# A nanobody on a charged helical face with a tryptophan at its center

## The surface being covered

The target is a Large polyvalent protein-associated domain-containing protein from Bacteroidales, and the sequence shown may be one domain of it. The binder is a nanobody, and its residues are numbered sequentially along the chain, not by an antibody scheme.

Target sequence: MRINKEEIPRGDTPEEIKKRSDIIWSFYQEWKTENPNQRVYNHRLKDYINVRKISIDETARHASKKYLSTLAVLQLDAILACAKLIKTGKTEKRANQQEFKAMLVMLYECPGIGTVKLLVGIRHKTLLKVQYCITALEVE

Starting binder sequence: QVQLQESGGGLVQPGGSLRLSCAASGDVSSIIIVGWYRQSPGKQRELVATITSTGYAKHVYSVKGRFTISRENAKNAWYLQMNSLKPEDTGVYYCHADLKGDGESWGQGTQVTVSS

In silico complex, binder last:
Amino acid sequence: MRINKEEIPRGDTPEEIKKRSDIIWSFYQEWKTENPNQRVYNHRLKDYINVRKISIDETARHASKKYLSTLAVLQLDAILACAKLIKTGKTEKRANQQEFKAMLVMLYECPGIGTVKLLVGIRHKTLLKVQYCITALEVE
Amino acid sequence: QVQLQESGGGLVQPGGSLRLSCAASGDVSSIIIVGWYRQSPGKQRELVATITSTGYAKHVYSVKGRFTISRENAKNAWYLQMNSLKPEDTGVYYCHADLKGDGESWGQGTQVTVSS
């Protein structure tokens, strides 16, 4: 089921954004079958980053808004394994972040794309690290 | 809540065709993506095809060109058209839906047997 880069629309119409969201959902369905534990060991944190329903929903919602962010999602394994922690921040009250006590801001230099930001939530009680969203940082 | 029910399985000879159906009831507007999965005896359940609410369909390489996932919007139904069936396609086929929020739903499965 590999997703070809040519399938990803480049524009910003609502239809194109919805198409990019669909591509992200389809990518994650295949990724879950290849990764039944739904987690990736991050070499910089020396801990697992978990992928859950919120990871897919938030990534599809945010990354779909930009072509480069959607393209970055296709390198999910490399991003989760190799991103470097830059800072730990507070959760945002108006975002879907209530299950998290803190947000890790992580960066990865993604070949062919540039700098990618990975947000990772730390759950209350369990302290599990859960992918929240992925976005490409643009120089503007 | 969403309930899924598969139908259309059966016994067929190699080279034959079957059409599987998946009917949804309940909060069907919450469905984001539907997939067909299959499980052969002694093996893990594997993805076969997916289709999103906007009709974006993908198939695994082993069935590409032989199987086609589709949706009938008016009936809240999804289909898997299976052509050129092979013995290795034998297994239980499941319909699956990912839902808005935290939910998912699986059907009970339908047996497909490809044997001479």

The nanobody covers a helical face of the target plus the loop at its N-terminus, Met1 to Ile3. Trp25 offers a broad aromatic surface. Around it lie acidic residues (Glu7, Asp22, Glu30, Asp57) and basic ones (Lys18, Lys19, Lys32, Lys53), so the site asks for both greasy contact and well-placed charge.

In the starting model, CDR1 brings Ile32 and Ile33 to Trp25. CDR2 spreads over the stretch from Lys18 to Ser26 and reaches Glu7 and Met1. CDR3 sits by Lys32 and Lys53. Every statement about binding here rests on computed scores of modelled interfaces, not on laboratory measurement, and the structures are models too.

Each step below makes one mutation in the working design, which changes only when a mutation is adopted.

## CDR3 beside Lys53

The first step takes Leu99 to Trp, in CDR3. Relative to the working design, this mutation is predicted to strengthen the association with the target by a wide margin, and it is adopted. The listed contacts do not explain why. Residue 99 hydrogen-bonds to the target's Lys53 through its backbone both before and after, and no side-chain contact appears for either residue. The one recorded loss is elsewhere: the binder's Leu47 no longer touches the target's Thr33.

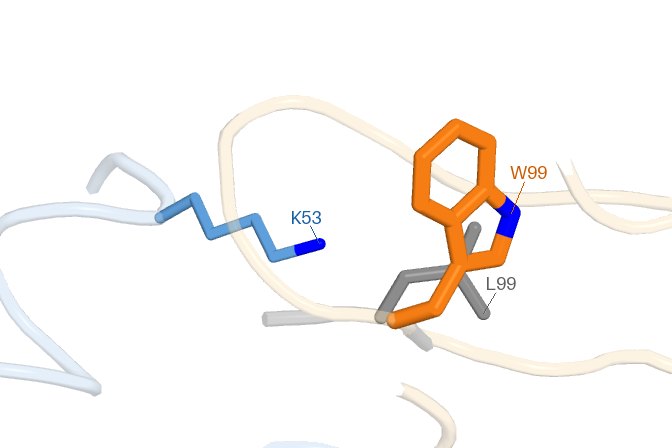
Leu99 to Trp in the binder, with the old side chain in gray, the new one in orange and the target's Lys53 in blue. The close-ups each come from a single predicted structure, whose polar contacts are dashed; some don't hold up in repeat predictions, and the text doesn't count them.

Next door, the second step changes Asp98 to Asn. This is likely a severe setback by prediction, and Asp98 stays. In the working design, Asp98 forms salt bridges with the target's Lys32 and Lys53 and a hydrogen bond with Gln29. Asn is almost the same size but carries no charge, so the loss of those salt bridges is a plausible cause. The model moves the nanobody to a different site, where Asn98 meets the target's Cys82 and Tyr108 instead.

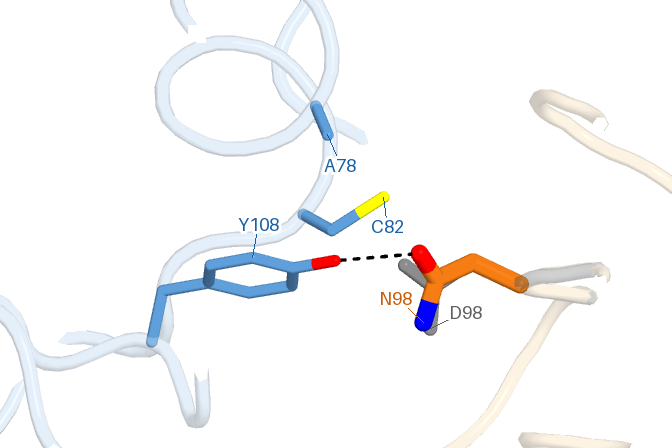
Asp98 to Asn, with the old binder laid onto the new pose and the target's Ala78, Cys82 and Tyr108 drawn.

## CDR2 along Lys18 and Asp22

The third step replaces Thr52, in CDR2, with Gln. The predicted binding verdict for the mutation is much worsened, and Thr52 is kept. Thr52 packs against the target's Asp22 and hydrogen-bonds to it. Gln is also polar, so its extra length may be the trouble. The modelled nanobody again lands elsewhere, with Gln52 making only a marginal contact with the target's Asp77.

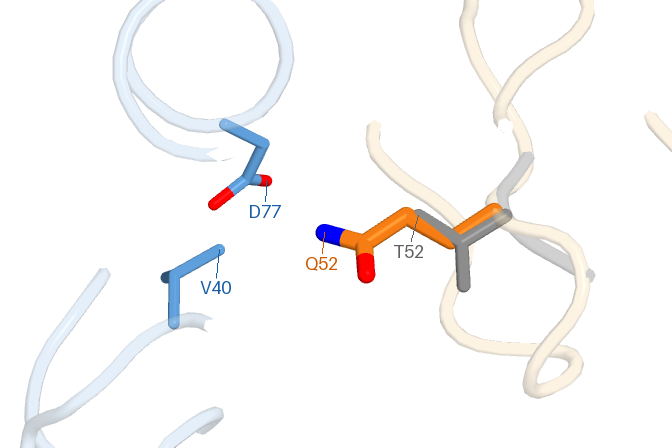
Thr52 to Gln, with the old binder laid onto the new pose and the target's Val40 and Asp77 drawn.

The fourth step turns Thr54, also in CDR2, into Arg. It seems that this mutation is favorable to binding, a clear predicted gain, and Arg54 joins Trp99 in the working design. Thr54 already packs on the target's Lys18 and Asp22 and hydrogen-bonds to Asp22. Arg keeps both neighbors and makes a salt bridge with Asp22. A positive charge facing an acidic residue probably accounts for the benefit.

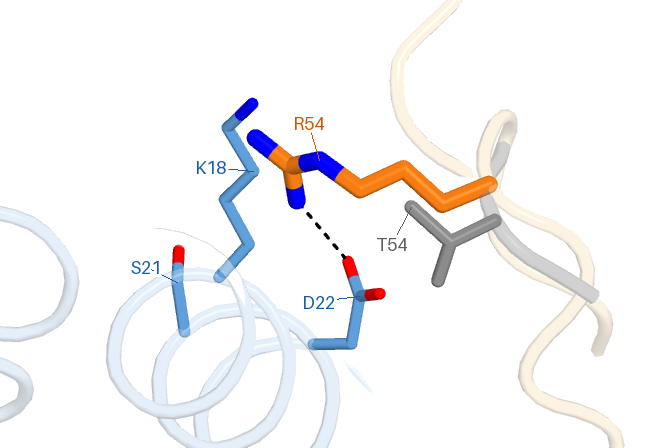
Thr54 to Arg, with the target's Lys18, Ser21 and Asp22 drawn.

## CDR1 on Trp25, CDR2 toward Glu7

The fifth step puts Thr in place of Ile32, in CDR1. Relative to the working design, it is predicted to weaken the association with the target severely, so Ile32 remains. Ile32 packs on the target's Trp25. Thr is smaller and brings a hydroxyl group to a greasy contact, which likely suits the indole poorly. The model gives no placement reliable enough to read new contacts from.

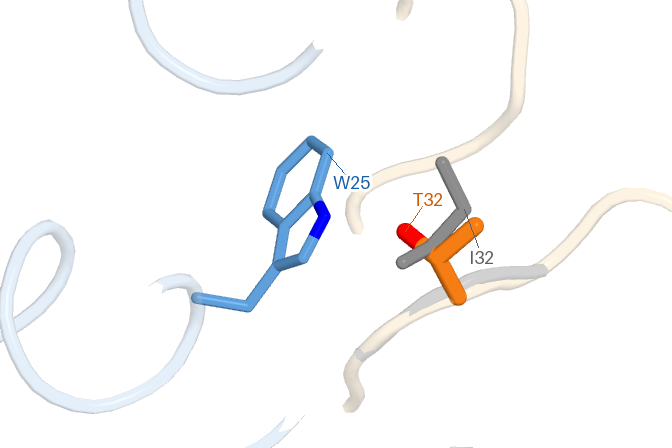
Ile32 to Thr, with the variant laid onto the earlier design's pose and the target's Trp25 drawn.

The sixth step changes Tyr56, in CDR2, to Asn. This is likely a large setback, again by prediction, and Tyr56 stays. Tyr56 is a busy residue: it hydrogen-bonds to the target's Glu7 and packs on Lys19, Asp22, Ile23 and Ser26. Asn is polar but much smaller and has no aromatic ring, so it probably cannot cover that ground. Here too the modelled complex is too uncertain to interpret.

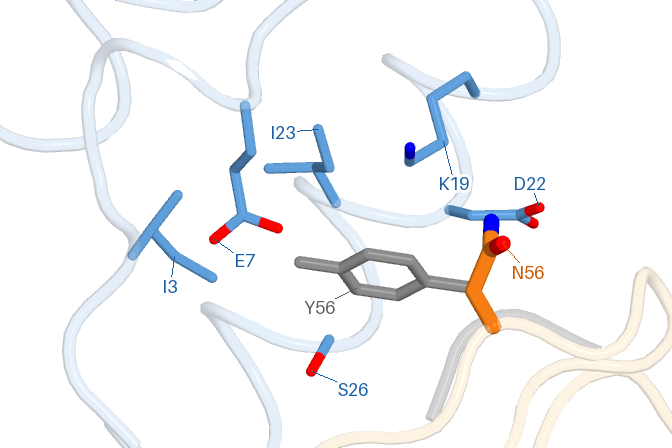
Tyr56 to Asn, with the variant laid onto the earlier design's pose and the target's Ile3, Glu7, Lys19, Asp22, Ile23 and Ser26 drawn.

The seventh step returns to residue 32 and takes Ile to Val. Predicted binding verdict for this mutation in the binder: improved, by a clear step, and Val32 is carried forward with Trp99 and Arg54. Val32 still packs on the target's Trp25, as Ile32 does. Val is nonpolar like Ile but slightly smaller, which may ease the fit. In the same model, the binder's Lys100 also gains a contact with the target's Asp57.

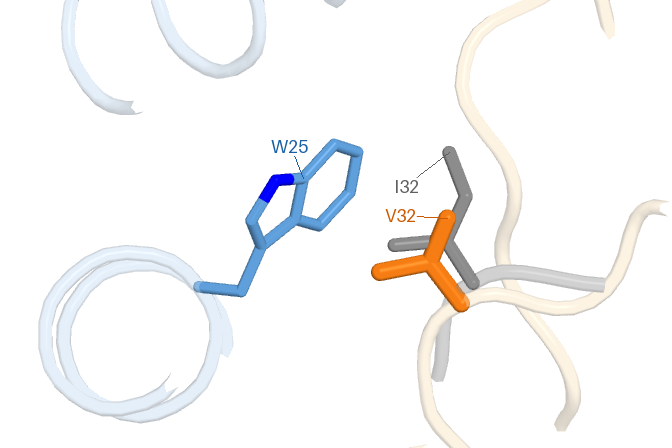
Ile32 to Val, with the target's Trp25 drawn.

## The charged contacts at Asp22 and Asp57

The eighth step swaps Arg54 for Lys. It seems that this mutation is strongly unfavorable to binding, as predicted, and Arg54 is retained. In the working design, the Arg54 side chain makes a salt bridge with the target's Asp22 and a hydrogen bond to the backbone of Lys18. Lys has the same charge, so charge alone does not appear to be enough. Arg's larger head group, better able to serve several partners at once, is a likely difference. No dependable pose emerges for the Lys variant.

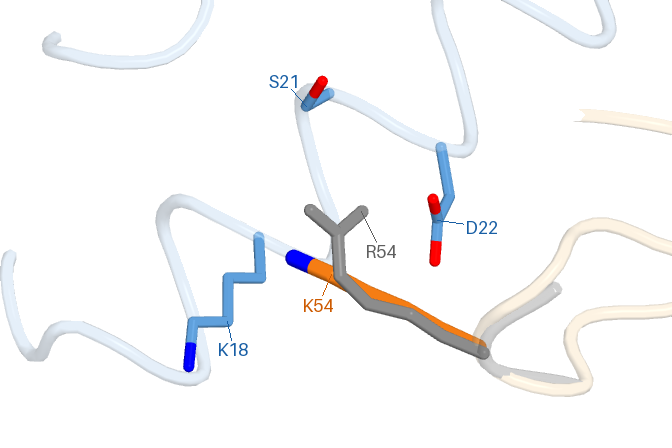
Arg54 to Lys, with the variant laid onto the earlier design's pose and the target's Lys18, Ser21 and Asp22 drawn.

The ninth step makes a similar exchange in the other direction, Lys100 to Arg in CDR3. Relative to the working design, it is not predicted to alter the association with the target noticeably, and Lys100 is kept. Lys100 packs on the target's Asp57; Arg100 does the same and adds a salt bridge with it. Since Lys already places a positive charge beside this acid, the exchange may offer little that is new.

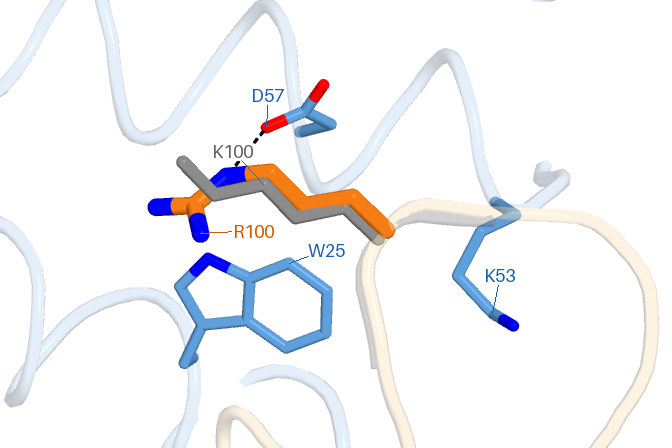
Lys100 to Arg, with the target's Trp25, Lys53 and Asp57 drawn.

The tenth step gives Thr52 a negative charge by changing it to Asp. This is likely a major setback in the predictions, and Thr52 stays. The residue it faces on the target is Asp22, so two like charges would be brought together, and repulsion is the natural suspect. The model finds no trustworthy arrangement.

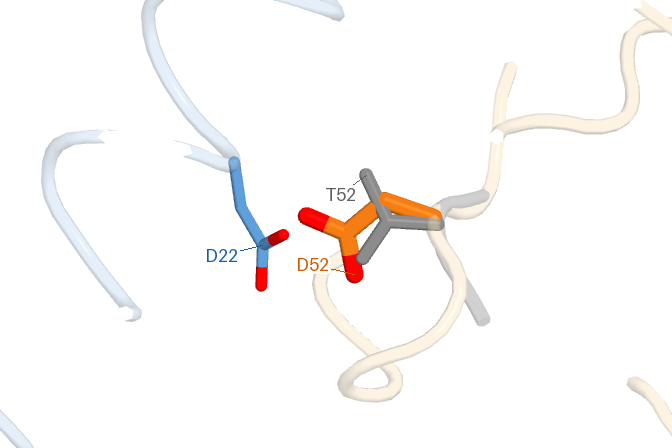
Thr52 to Asp, with the variant laid onto the earlier design's pose and the target's Asp22 drawn.

## Size at Trp25, polarity at Asp22

The eleventh step enlarges Val32 to Phe. Predicted binding verdict for the mutation: far worse, so Val32 remains. Phe is nonpolar and aromatic, which might seem a good match for the target's Trp25, but it is considerably bulkier than Val or Ile. There may simply be no room for it, though the uncertain model cannot confirm that.

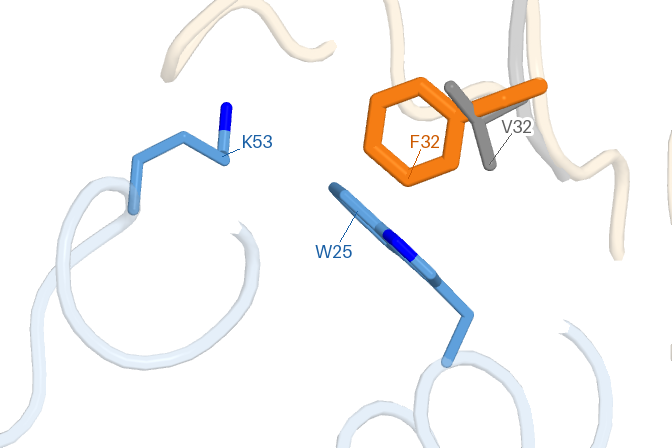
Val32 to Phe, with the variant laid onto the earlier design's pose and the target's Trp25 and Lys53 drawn.

The twelfth step replaces Thr52 with Val, nearly its match in size. It seems that the mutation is highly unfavorable to binding, by prediction, and Thr52 is kept once more. Val cannot make the side-chain hydrogen bond that Thr52 shares with the target's Asp22, and a nonpolar group is a poor partner for a charged one. The modelled pose is not reliable.

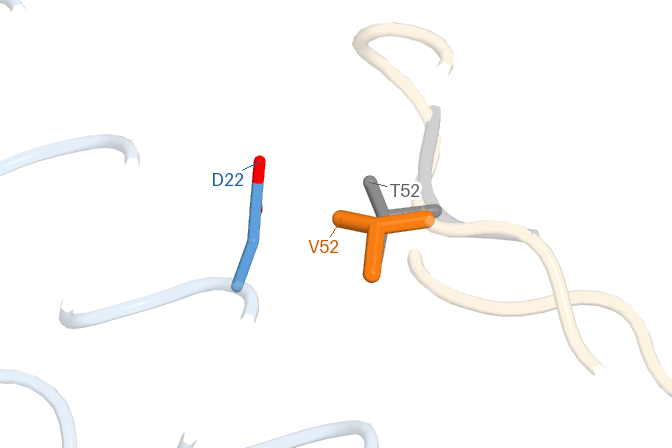
Thr52 to Val, with the variant laid onto the earlier design's pose and the target's Asp22 drawn.

## The Tyr56 patch and the second CDR1 isoleucine

The thirteenth step changes Tyr56 to Pro. Relative to the working design, it is predicted to weaken the association with the target greatly, and Tyr56 stays. Pro has neither the aromatic ring that covers Lys19, Asp22, Ile23 and Ser26 on the target nor a hydroxyl to bond with Glu7. As with Asn, losing that large mixed surface is the likely problem, and the model commits to no clear pose.

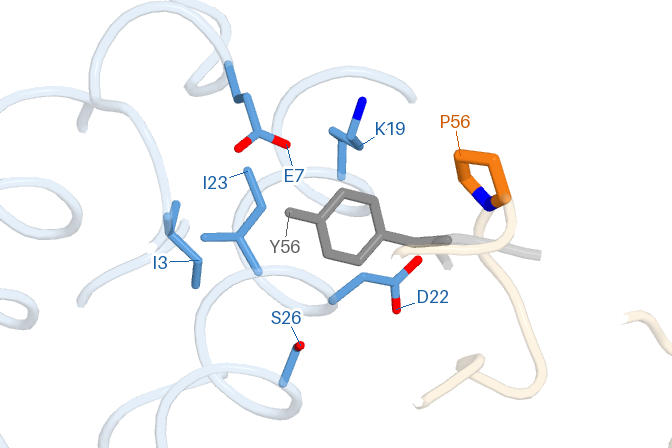
Tyr56 to Pro, with the variant laid onto the earlier design's pose and the target's Ile3, Glu7, Lys19, Asp22, Ile23 and Ser26 drawn.

The fourteenth step takes Ile33, in CDR1, to Leu. This is likely a substantial setback, again a prediction, and Ile33 is retained. Ile33 packs on the target's Trp25, Ser26 and Gln29; Leu33 keeps Trp25 and Gln29 but loses Ser26. The two side chains are equally greasy and differ in where they branch, so shape is the probable issue. Elsewhere, the binder's Lys58 gains a hydrogen bond to the backbone of the target's Arg2, while Lys100 loses Asp57.

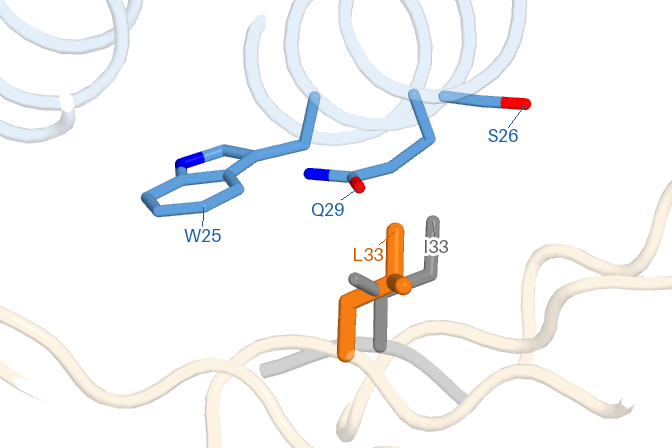
Ile33 to Leu, with the target's Trp25, Ser26 and Gln29 drawn.

## Residues 99 and 54 revisited

The fifteenth step reverses an earlier change, taking Trp99 back to Leu. Predicted binding verdict for this mutation in the binder: much worsened, and Trp99 stays. This agrees with the first step, now with Arg54 and Val32 present. The contacts still give no reason, since the only one listed for Trp99 is its backbone hydrogen bond to the target's Lys53. The Leu variant has no firm modelled pose.

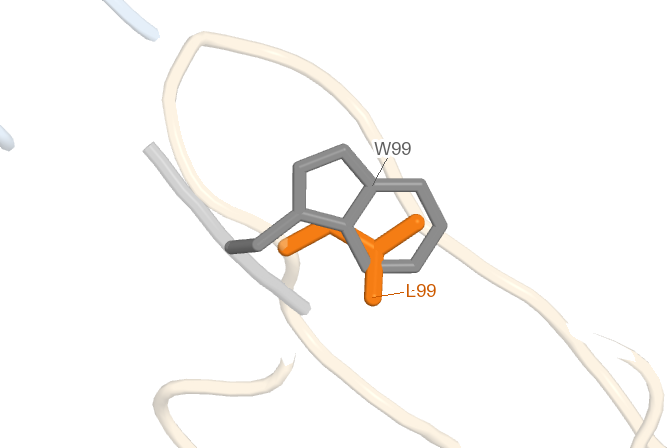
Trp99 to Leu, with the variant laid onto the earlier design's pose and no target residue close enough to be drawn.

The sixteenth step replaces Arg54 with Pro. It seems that this mutation is very unfavorable to binding, according to the predictions, and Arg54 is kept. Pro has no charge to pair with the target's Asp22 and no side-chain group to hydrogen-bond to the backbone of Lys18, which is probably reason enough. The pose is once more unresolved.

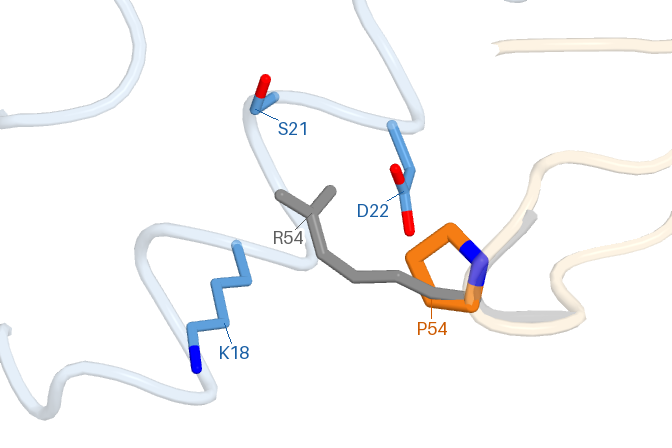
Arg54 to Pro, with the variant laid onto the earlier design's pose and the target's Lys18, Ser21 and Asp22 drawn.

## The assembled interface

The best design of the run carries three mutations: Ile32 to Val, Thr54 to Arg and Leu99 to Trp. It is predicted to bind far better than the starting nanobody, in a confidently modelled pose.

Final binder sequence: QVQLQESGGGLVQPGGSLRLSCAASGDVSSIVIVGWYRQSPGKQRELVATITSRGYAKHVYSVKGRFTISRENAKNAWYLQMNSLKPEDTGVYYCHADWKGDGESWGQGTQVTVSS

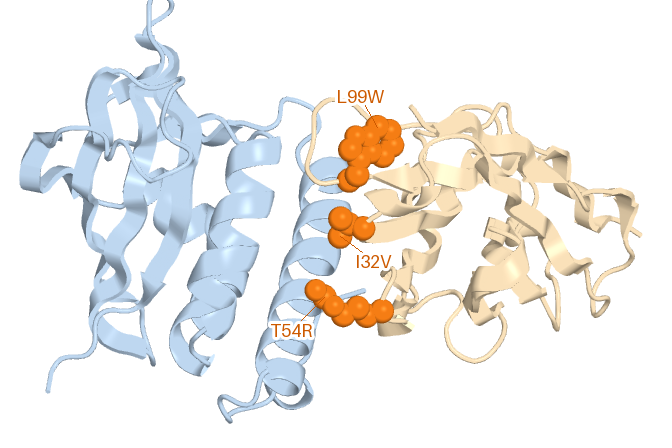
The whole final complex, with the target in pale blue, the binder in pale orange and the side chains that differ from the start shown as orange spheres.

## What this target wants from a binder

At Trp25, the predictions favor compact, nonpolar side chains from CDR1. Val is preferred to Ile at position 32, while polar Thr and bulky Phe both fare badly. At position 33, Ile is preferred to Leu, so shape seems to matter as well as greasiness.

Around Asp22, they favor a small side chain that can hydrogen-bond at position 52, where Thr outperforms Gln, Asp and Val. Position 54 favors Arg over Thr, Lys and Pro, which suggests that positive charge helps but does not suffice. Position 56 favors Tyr, whose ring and hydroxyl together span the patch from Glu7 to Ser26; neither Asn nor Pro replaces it.

In CDR3, the predictions favor a negative charge at position 98, facing Lys32 and Lys53. They favor Trp over Leu at position 99 in two different backgrounds, for reasons the contacts leave open. Beside Asp57, Lys and Arg at position 100 look interchangeable.

What the predictions advise against is acid facing Asp22, a neutral residue in place of Asp98, and polar or oversized groups against Trp25.